# A nanobody against an S4 domain protein

The starting design is a nanobody modelled against the strands and adjoining loops of an RNA-binding S4 domain-containing protein from Alphaproteobacteria.

Target sequence: MADAPERIRIDKWLWHARFCKTRALAQELVSGKRVRVNGARIDKPGRAVGPGDVLTLRLGTDVRLVRVLDCGERRGPASEAQTLYEPLDPEP

Starting nanobody: QLQLVESGGGLVQAGGSLRLSCTASGSAYDMGWFRQGPGKEREFVASIRLKNGNIYYADSVKGRFTISRDNAKNTLYLQMNSLKSEDTAVYYCAAVRIDSVGSASFHWGKGTRVTVSS

Backbone model:
């Protein structure tokens, strides 16, 4: 059973992937211009993202660079959330 | 100041093949291809992580497109087979670079146009 294209609102994805504890915090992060999608700063929490997109996330003092792998079906446990992205930050 | 220069775009008949190239002026952490069709948002096509060779494809191109890299020439390729009219787009090379102070940056090429005619 094939569904619609694999795109999801970025605020929902951030919540699915456990970068934000709540949808409201994800919306605040995006509206506060702390998120880039493929290098472009965005401010609309409903901006669509999907597999292959590269996100830059400013999380307090930390900056994370991740590639979306999957939109996810729900906000699951941490192990499931980690399957939704691949870190692009270099390893020591 | 990472520079990305694409080439290889052109006009091709449906069912045909075309190979795009992208030469980078320096090293990158991740490289890939995006495309923007008429009236559409720019979308992901394919990427390769240079350190471990991990490759990802958009579902719409799996089995038809192949991404590869020649590390010696610092060049990224996209082999496009079985082209369809919906593949008509400007194709952009993209790279992620981590600079010497640890900052991540995303870089775009200027694009190369691919037109698939019936």
């Amino acid at each position: 059973m094939a569904d619609a294209p694999e795109r999801i609102r970025i605020d929902k994805w951030l919540w699915h992937a456990r970068f934000c504890k709540t949808r409201a915090l994800a919306q605040e992060l995006v509206s506060g211009k702390r998120v880039r999608v493929n290098g472009a700063r965005i401010d609309k929490p409903g901006r669509a993202v999907g597999p292959g997109d590269v996100l830059t996330l400013r999380l307090g003092t930390d900056v994370r660079l991740v590639r979306v792998l999957d939109c996810g079906e729900r906000r699951g446990p941490a192990s499931e959330a980690q399957t939704l992205y691949e870190p692009l930050d270099p390893e020591p | 100041q990472l520079q990305l220069v694409e080439s290889g775009g052109g006009l091709v008949q449906a069912g045909g093949s075309l190979r795009l190239s992208c030469t980078a002026s320096g090293s990158a952490y991740d490289m890939g291809w995006f495309r923007q069709g008429p009236g559409k948002e720019r979308e992901f096509v394919a990427s390769i992580r240079l350190k471990n060779g991990n490759i990802y494809y958009a579902d719409s191109v799996k089995g038809r497109f192949t991404i590869s890299r020649d590390n010696a020439k610092n060049t990224l390729y996209l082999q496009m087979n079985s082209l369809k009219s919906e593949d008509t787009a400007v194709y952009y090379c993209a790279a992620v670079r981590i600079d010497s102070v640890g900052s991540a940056s995303f870089h775009w090429g200027k694009g190369t146009r691919v037109t698939v005619s019936s």

Numbering runs sequentially along each chain, without an antibody scheme. The binder's Asp30 in CDR1 and Arg49 in CDR2 form salt bridges with target Arg67 and Glu86, respectively. In CDR3, Ala104 rests on target Leu65, and Phe106 covers target Asn38, Gly39 and Val54. The framework also takes part, with Phe44 against target Pro51 and Gly52, and Glu41 paired with target Arg7.

All structures and binding outcomes here are computed predictions, untested by experiment. Each design is compared with the working design, the best so far, and every mutation is in the binder.

## CDR1 and CDR3 along the target's strands

What does D30S/F106I do to the starting design? It scores below the original, and the model cannot place it reliably. Serine lacks the charge that pairs Asp30 with target Arg67, while isoleucine lacks the flat ring that covers target Asn38, Gly39 and Val54. Either loss could matter.

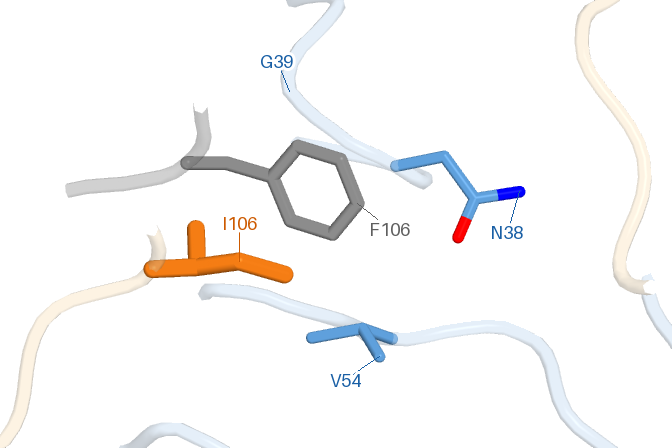
F106I beside target Asn38, Gly39 and Val54, with the old side chain gray, the new one orange and target residues blue. Throughout, dashed lines are the polar contacts of just the one model drawn; some don't hold up in repeat predictions, and the text doesn't count them.

How does Y29L/F106Y fare? The calculation disfavors it. Tyr29 originally lies against target Leu88 and hydrogen-bonds to the backbone of target Asp89, a bond that a leucine side chain cannot make. With no dependable structure for this design, neither mutation can be singled out.

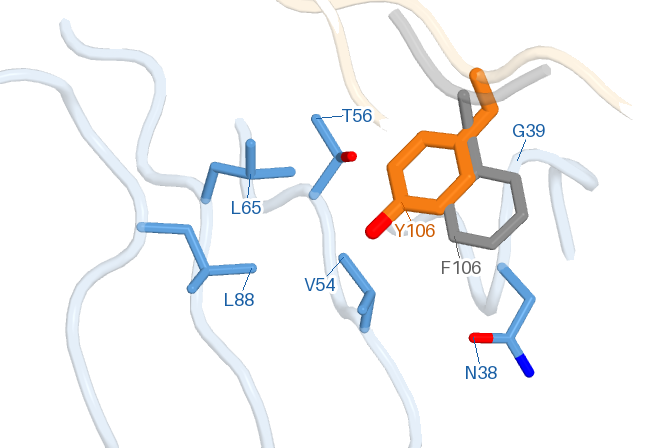
F106Y overlaid on the earlier pose, with target Asn38, Gly39, Val54 and Leu65.

And the pairing D30S/F106Y? It comes out behind in the prediction, so the starting design stays. Its placement is again uncertain. Losing the salt bridge to target Arg67 is a plausible cost shared with D30S/F106I, although D30S is not isolated in either.

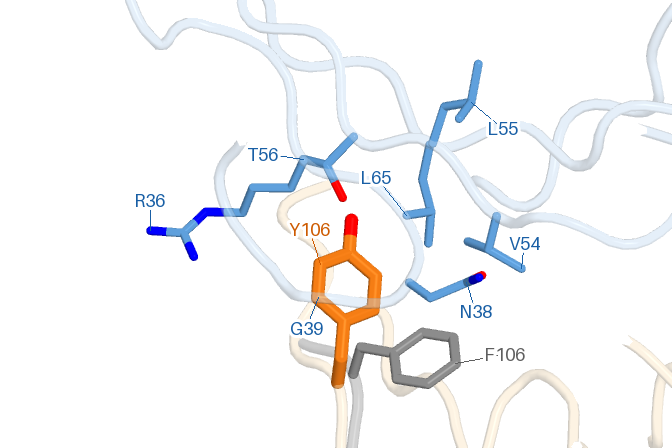
F106Y superimposed on the earlier pose, near target Arg36, Asn38, Val54 and Thr56.

What happens with V96L/G102W, both in CDR3? This design is strongly favored by the calculation and becomes the working design. Val96 only grazes target Val54 and Leu65, whereas the longer leucine settles onto Val54. Tryptophan reaches target Val63 from a position where glycine has no lasting contact, and binder Val101 now meets target Pro90. Burying more nonpolar surface probably helps, but the credit belongs to the pair.

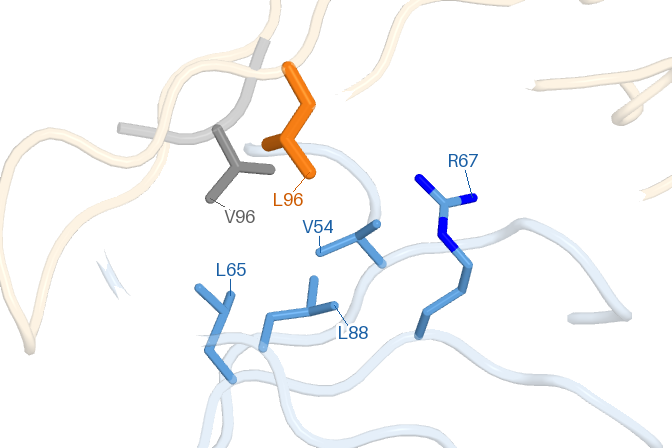
V96L with target Val54, Leu65, Arg67 and Leu88.

## The CDRs around target Val54, Arg67 and Leu88

What follows from R49G in CDR2? It is predicted to impair binding. Arg49 pairs with target Glu86 while lying near the like-charged target Arg67, and glycine keeps no regular contact. Binder Asn54 gains a hydrogen bond to that glutamate, but binder Phe34 leaves target Asn38. The missing salt bridge need not be the cause, since glycine may also loosen the loop.

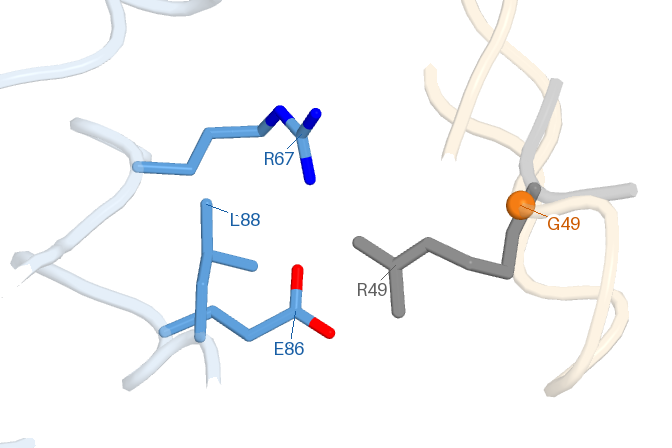
R49G with target Arg67, Glu86 and Leu88.

How does D30S/F106I behave with Leu96 and Trp102 present? It scores far below the working design, and no trustworthy arrangement emerges. The added CDR3 packing apparently cannot make up for removing both the charge facing target Arg67 and the ring over target Asn38 and Val54.

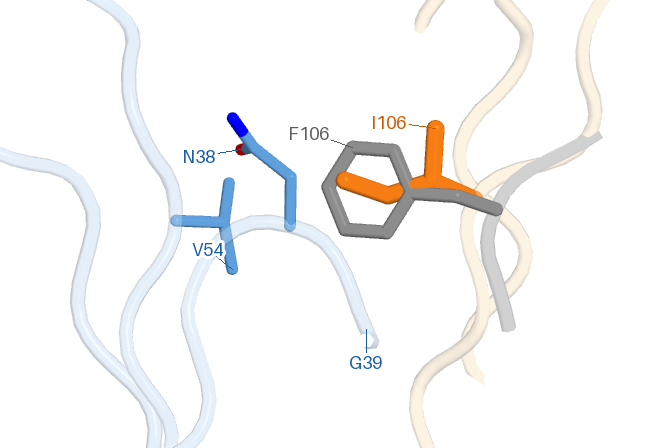
F106I laid over the earlier pose, beside target Asn38, Gly39 and Val54.

Does I98V, a difference of one carbon, matter? By the model, this design is less likely to bind. Ile98 spans target Leu65, Leu88 and Pro90, and valine no longer reaches Leu88. Although binder Tyr29 picks up target Asp89, the shorter side chain seems to underfill this hydrophobic patch.

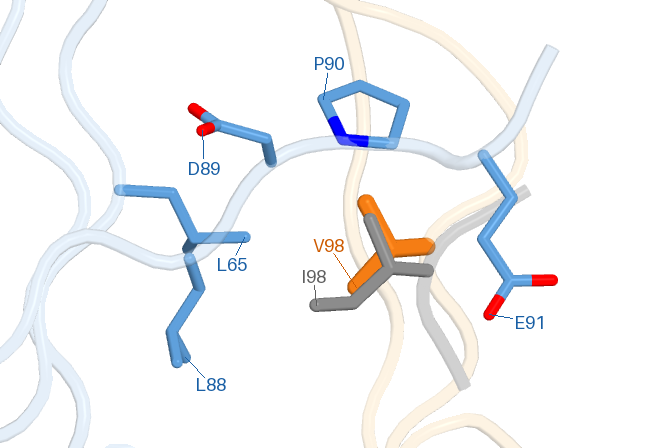
I98V among target Leu65, Leu88, Asp89, Pro90 and Glu91.

What comes of R49F/F106H? The calculation strongly disfavors it and finds no convincing way to seat it. Phenylalanine cannot form the salt bridge to target Glu86, and histidine offers target Asn38 and Val54 a smaller, more polar ring. Their separate effects remain unknown.

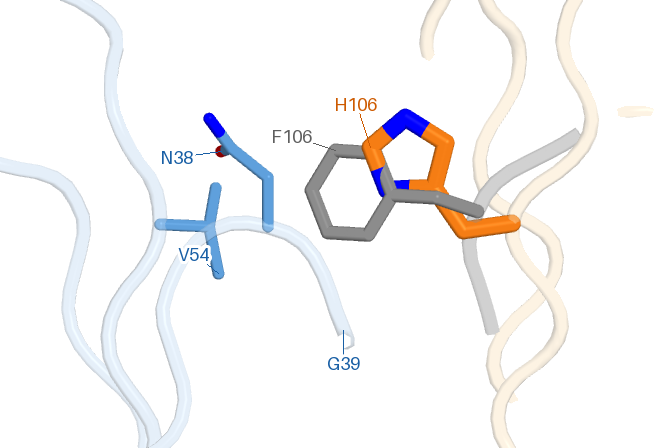
F106H placed on the earlier pose, with target Asn38, Gly39 and Val54.

Where does Y29F/L96F land? It comes out far behind in the prediction. Phe29 gives up the tyrosine's packing on target Leu88 and Glu91 and its hydrogen bond to the backbone of target Asp89. Phe96 still touches target Val54, but the nanobody shifts and Asp30 parts from target Arg67. The missing hydroxyl, the bulkier residue at 96 or both could drive that movement.

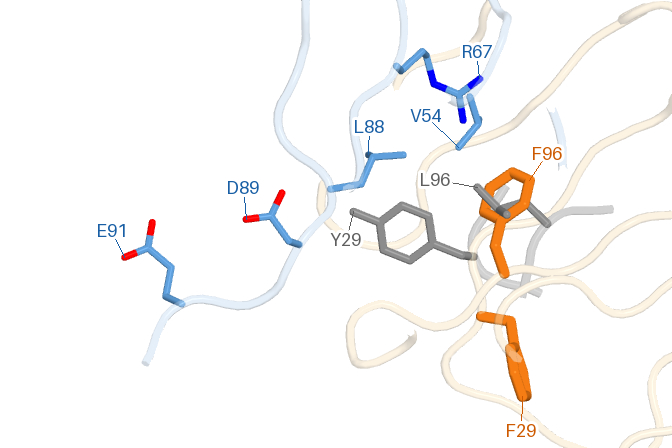
Y29F/L96F with target Val54, Arg67, Leu88, Asp89 and Glu91.

## CDR3 over target Val54

What is the effect of A104V? It is predicted to improve binding and joins the working design. Alanine touches target Leu65, whereas valine leans on target Val54. Among other adjustments, binder Val101 gains a backbone hydrogen bond to target Thr56, and binder Phe34 moves from target Asn38 to Gly52. The branched side chain may seat CDR3 more snugly along the strand.

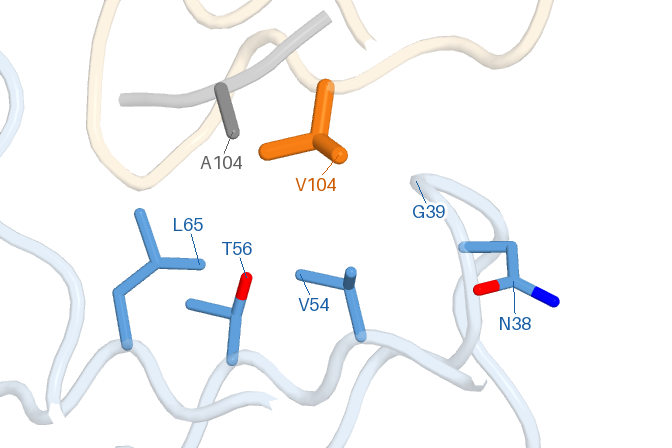
A104V with target Asn38, Gly39, Val54, Thr56 and Leu65.

How does L96M compare? It scores far below the working design. Methionine still meets target Val54, but binder Val104 loses its hold on that residue. Backbone hydrogen bonds from Val101 to target Thr56 and from Trp102 to target Arg36 also disappear. Leucine's shape appears to support the rest of the loop in a way that hydrophobicity alone does not.

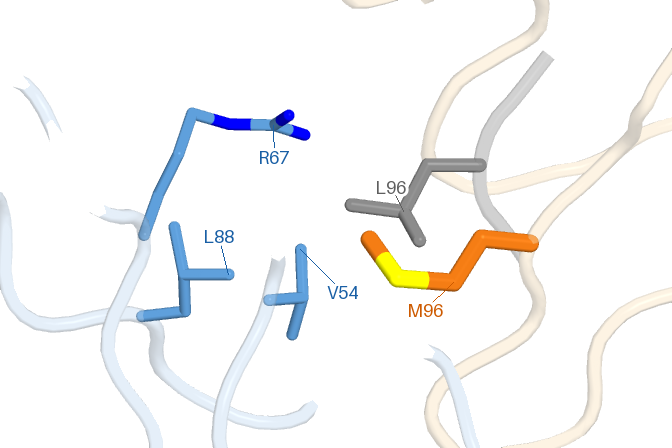
L96M beside target Val54, Arg67 and Leu88.

What does F106Y do on its own? It comes out ahead in the prediction and is carried forward. The ring stays on target Asn38 and trades contact with target Val54 for a hydrogen bond to the backbone of target Gly52, suggesting that a hydroxyl suits this edge of the patch. The earlier designs containing F106Y may have suffered from their partner mutations or from their different CDR3.

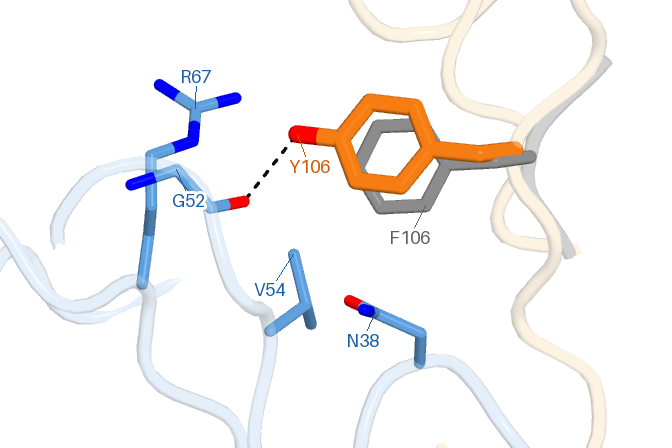
F106Y with target Asn38, Gly52, Val54 and Arg67.

## CDR2 opposite target Glu86

What if R49E reverses the charge here? By the model, binding becomes much less likely. Glutamate forms a salt bridge with target Arg67, but puts a negative charge beside target Glu86, arginine's former partner. That repulsion, perhaps along with competition against binder Asp30 for the same arginine, may outweigh the new pairing.

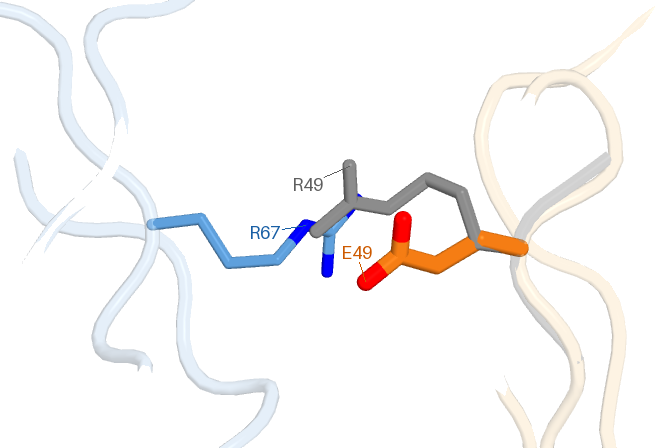
R49E near target Arg67, with the old binder laid onto the new pose.

And the uncharged R49Q? It scores about level with the working design, which keeps Arg49. Glutamine only brushes target Glu86, so the salt bridge seems to bring little net benefit, as is common when charges can interact with water instead.

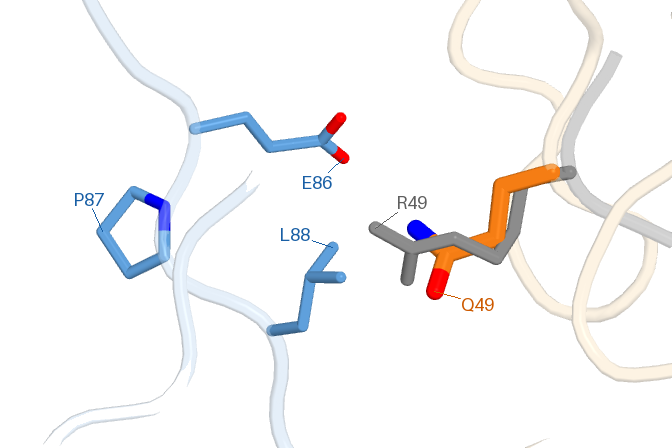
R49Q with target Glu86, Pro87 and Leu88.

What about a smaller side chain, with R49S? The prediction is essentially unchanged, and Arg49 again stays. Serine makes no persistent contact, while binder Lys51 gains a salt bridge and a hydrogen bond with target Asp89, which may compensate. Together with glutamine, this suggests that neutral polar residues are tolerated here.

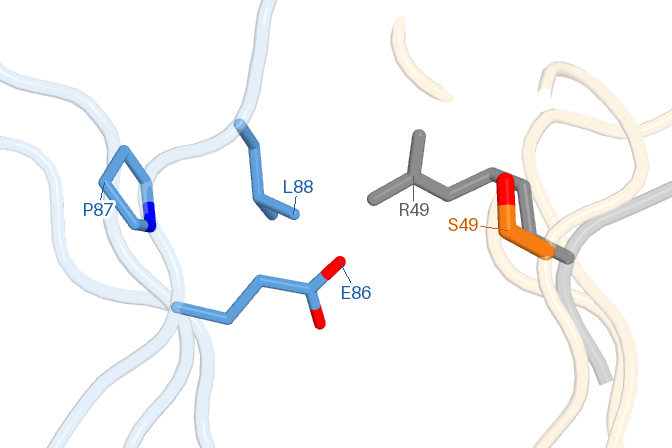
R49S beside target Glu86, Pro87 and Leu88.

## The hydrophobic center and its charged rim

How does L96I/D99Y turn out? It is heavily disfavored by the calculation. Isoleucine, branching nearer the backbone than leucine, only skims target Val54 and Arg67, and binder Val104 also comes away from target Val54. Asp99 hardly reaches target Glu91, and tyrosine finds no stable partner. The contacts point toward position 96, though an effect of Tyr99 on the loop cannot be excluded.

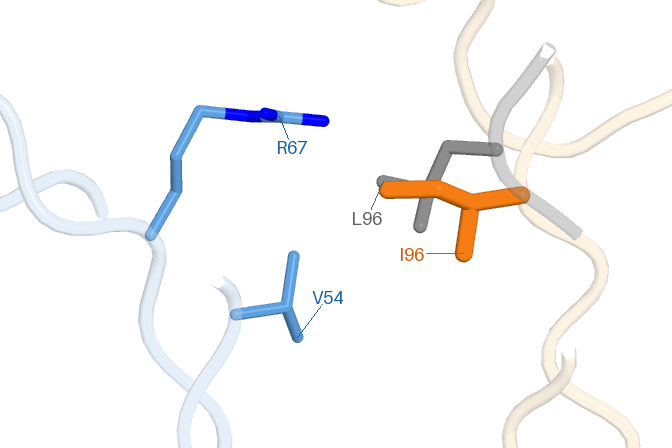
L96I with target Val54 and Arg67.

What changes with Y56R/V104P? The calculation rates it about the same, and it is not adopted. Arg56, just past CDR2, keeps tyrosine's packing on target Leu69 and Glu86 and replaces the hydrogen bond to Glu86 with a salt bridge. Pro104 retains target Asn38 and Val54 and adds Gly39 and Leu65, while binder Phe44 loses target Gly52. Both mutations may be neutral, or their effects may cancel.

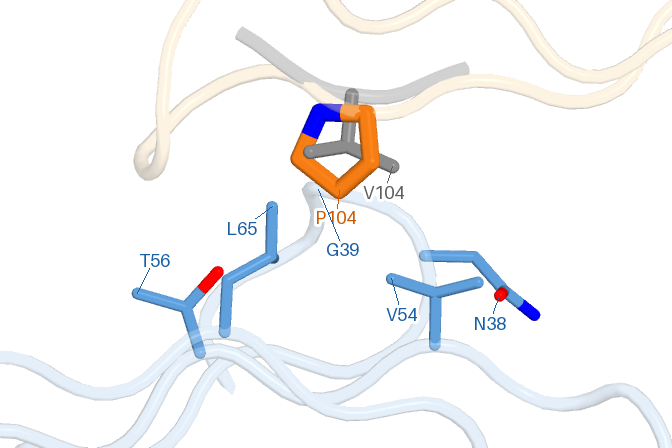
V104P among target Asn38, Gly39, Val54, Thr56 and Leu65.

What does D30K do in CDR1? It is predicted to impair binding severely, and the model settles on no reliable placement. Lysine puts a positive charge where aspartate pairs with target Arg67, presumably turning attraction into repulsion.

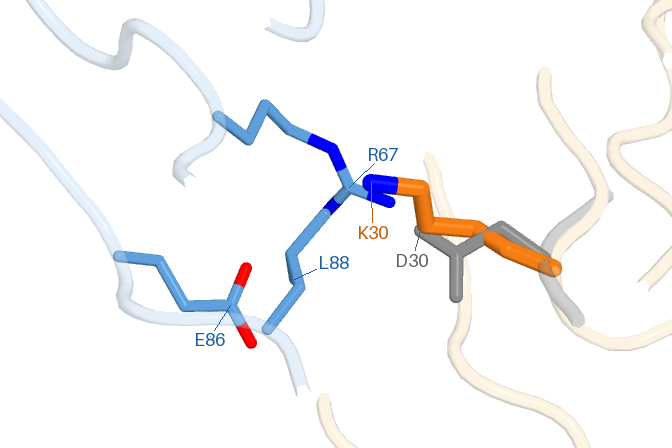
D30K overlaid on the earlier pose, with target Arg67, Glu86 and Leu88.

## The whole interface

The best design overall carries V96L/G102W/A104V/F106Y. It scores far above the starting design, and its interface is predicted with moderate confidence.

Final nanobody: QLQLVESGGGLVQAGGSLRLSCTASGSAYDMGWFRQGPGKEREFVASIRLKNGNIYYADSVKGRFTISRDNAKNTLYLQMNSLKSEDTAVYYCAALRIDSVWSVSYHWGKGTRVTVSS

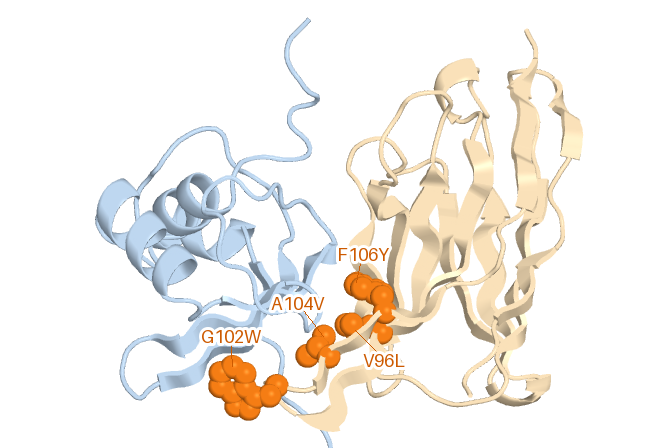
The final complex, with the target pale blue, the binder pale orange and side chains that differ from the start as orange spheres.

The predictions favor a binder whose CDR3 fits closely over the target's nonpolar strand surface. That means leucine at 96 and a compact residue such as valine at 104 against target Val54, with isoleucine at 98 spanning target Leu65, Leu88 and Pro90. Trp102, favored together with Leu96, ends up against target Arg36, Thr56, Arg58 and Val63. Backbone hydrogen bonds at binder positions 101 and 102 accompany this packing.

Around that center, the predictions favor aspartate at 30 opposite target Arg67, and tyrosines at 29 and 106 that both pack and hydrogen-bond to the target's backbone, though the evidence for 29 comes only from paired mutations. Position 49 accepts arginine, glutamine or serine. The changes to avoid are charge reversal at 30 or 49, glycine at 49, shortening 98 to valine and methionine at 96. Phenylalanine and isoleucine at 96 also warrant caution, since each appears in a strongly disfavored pair.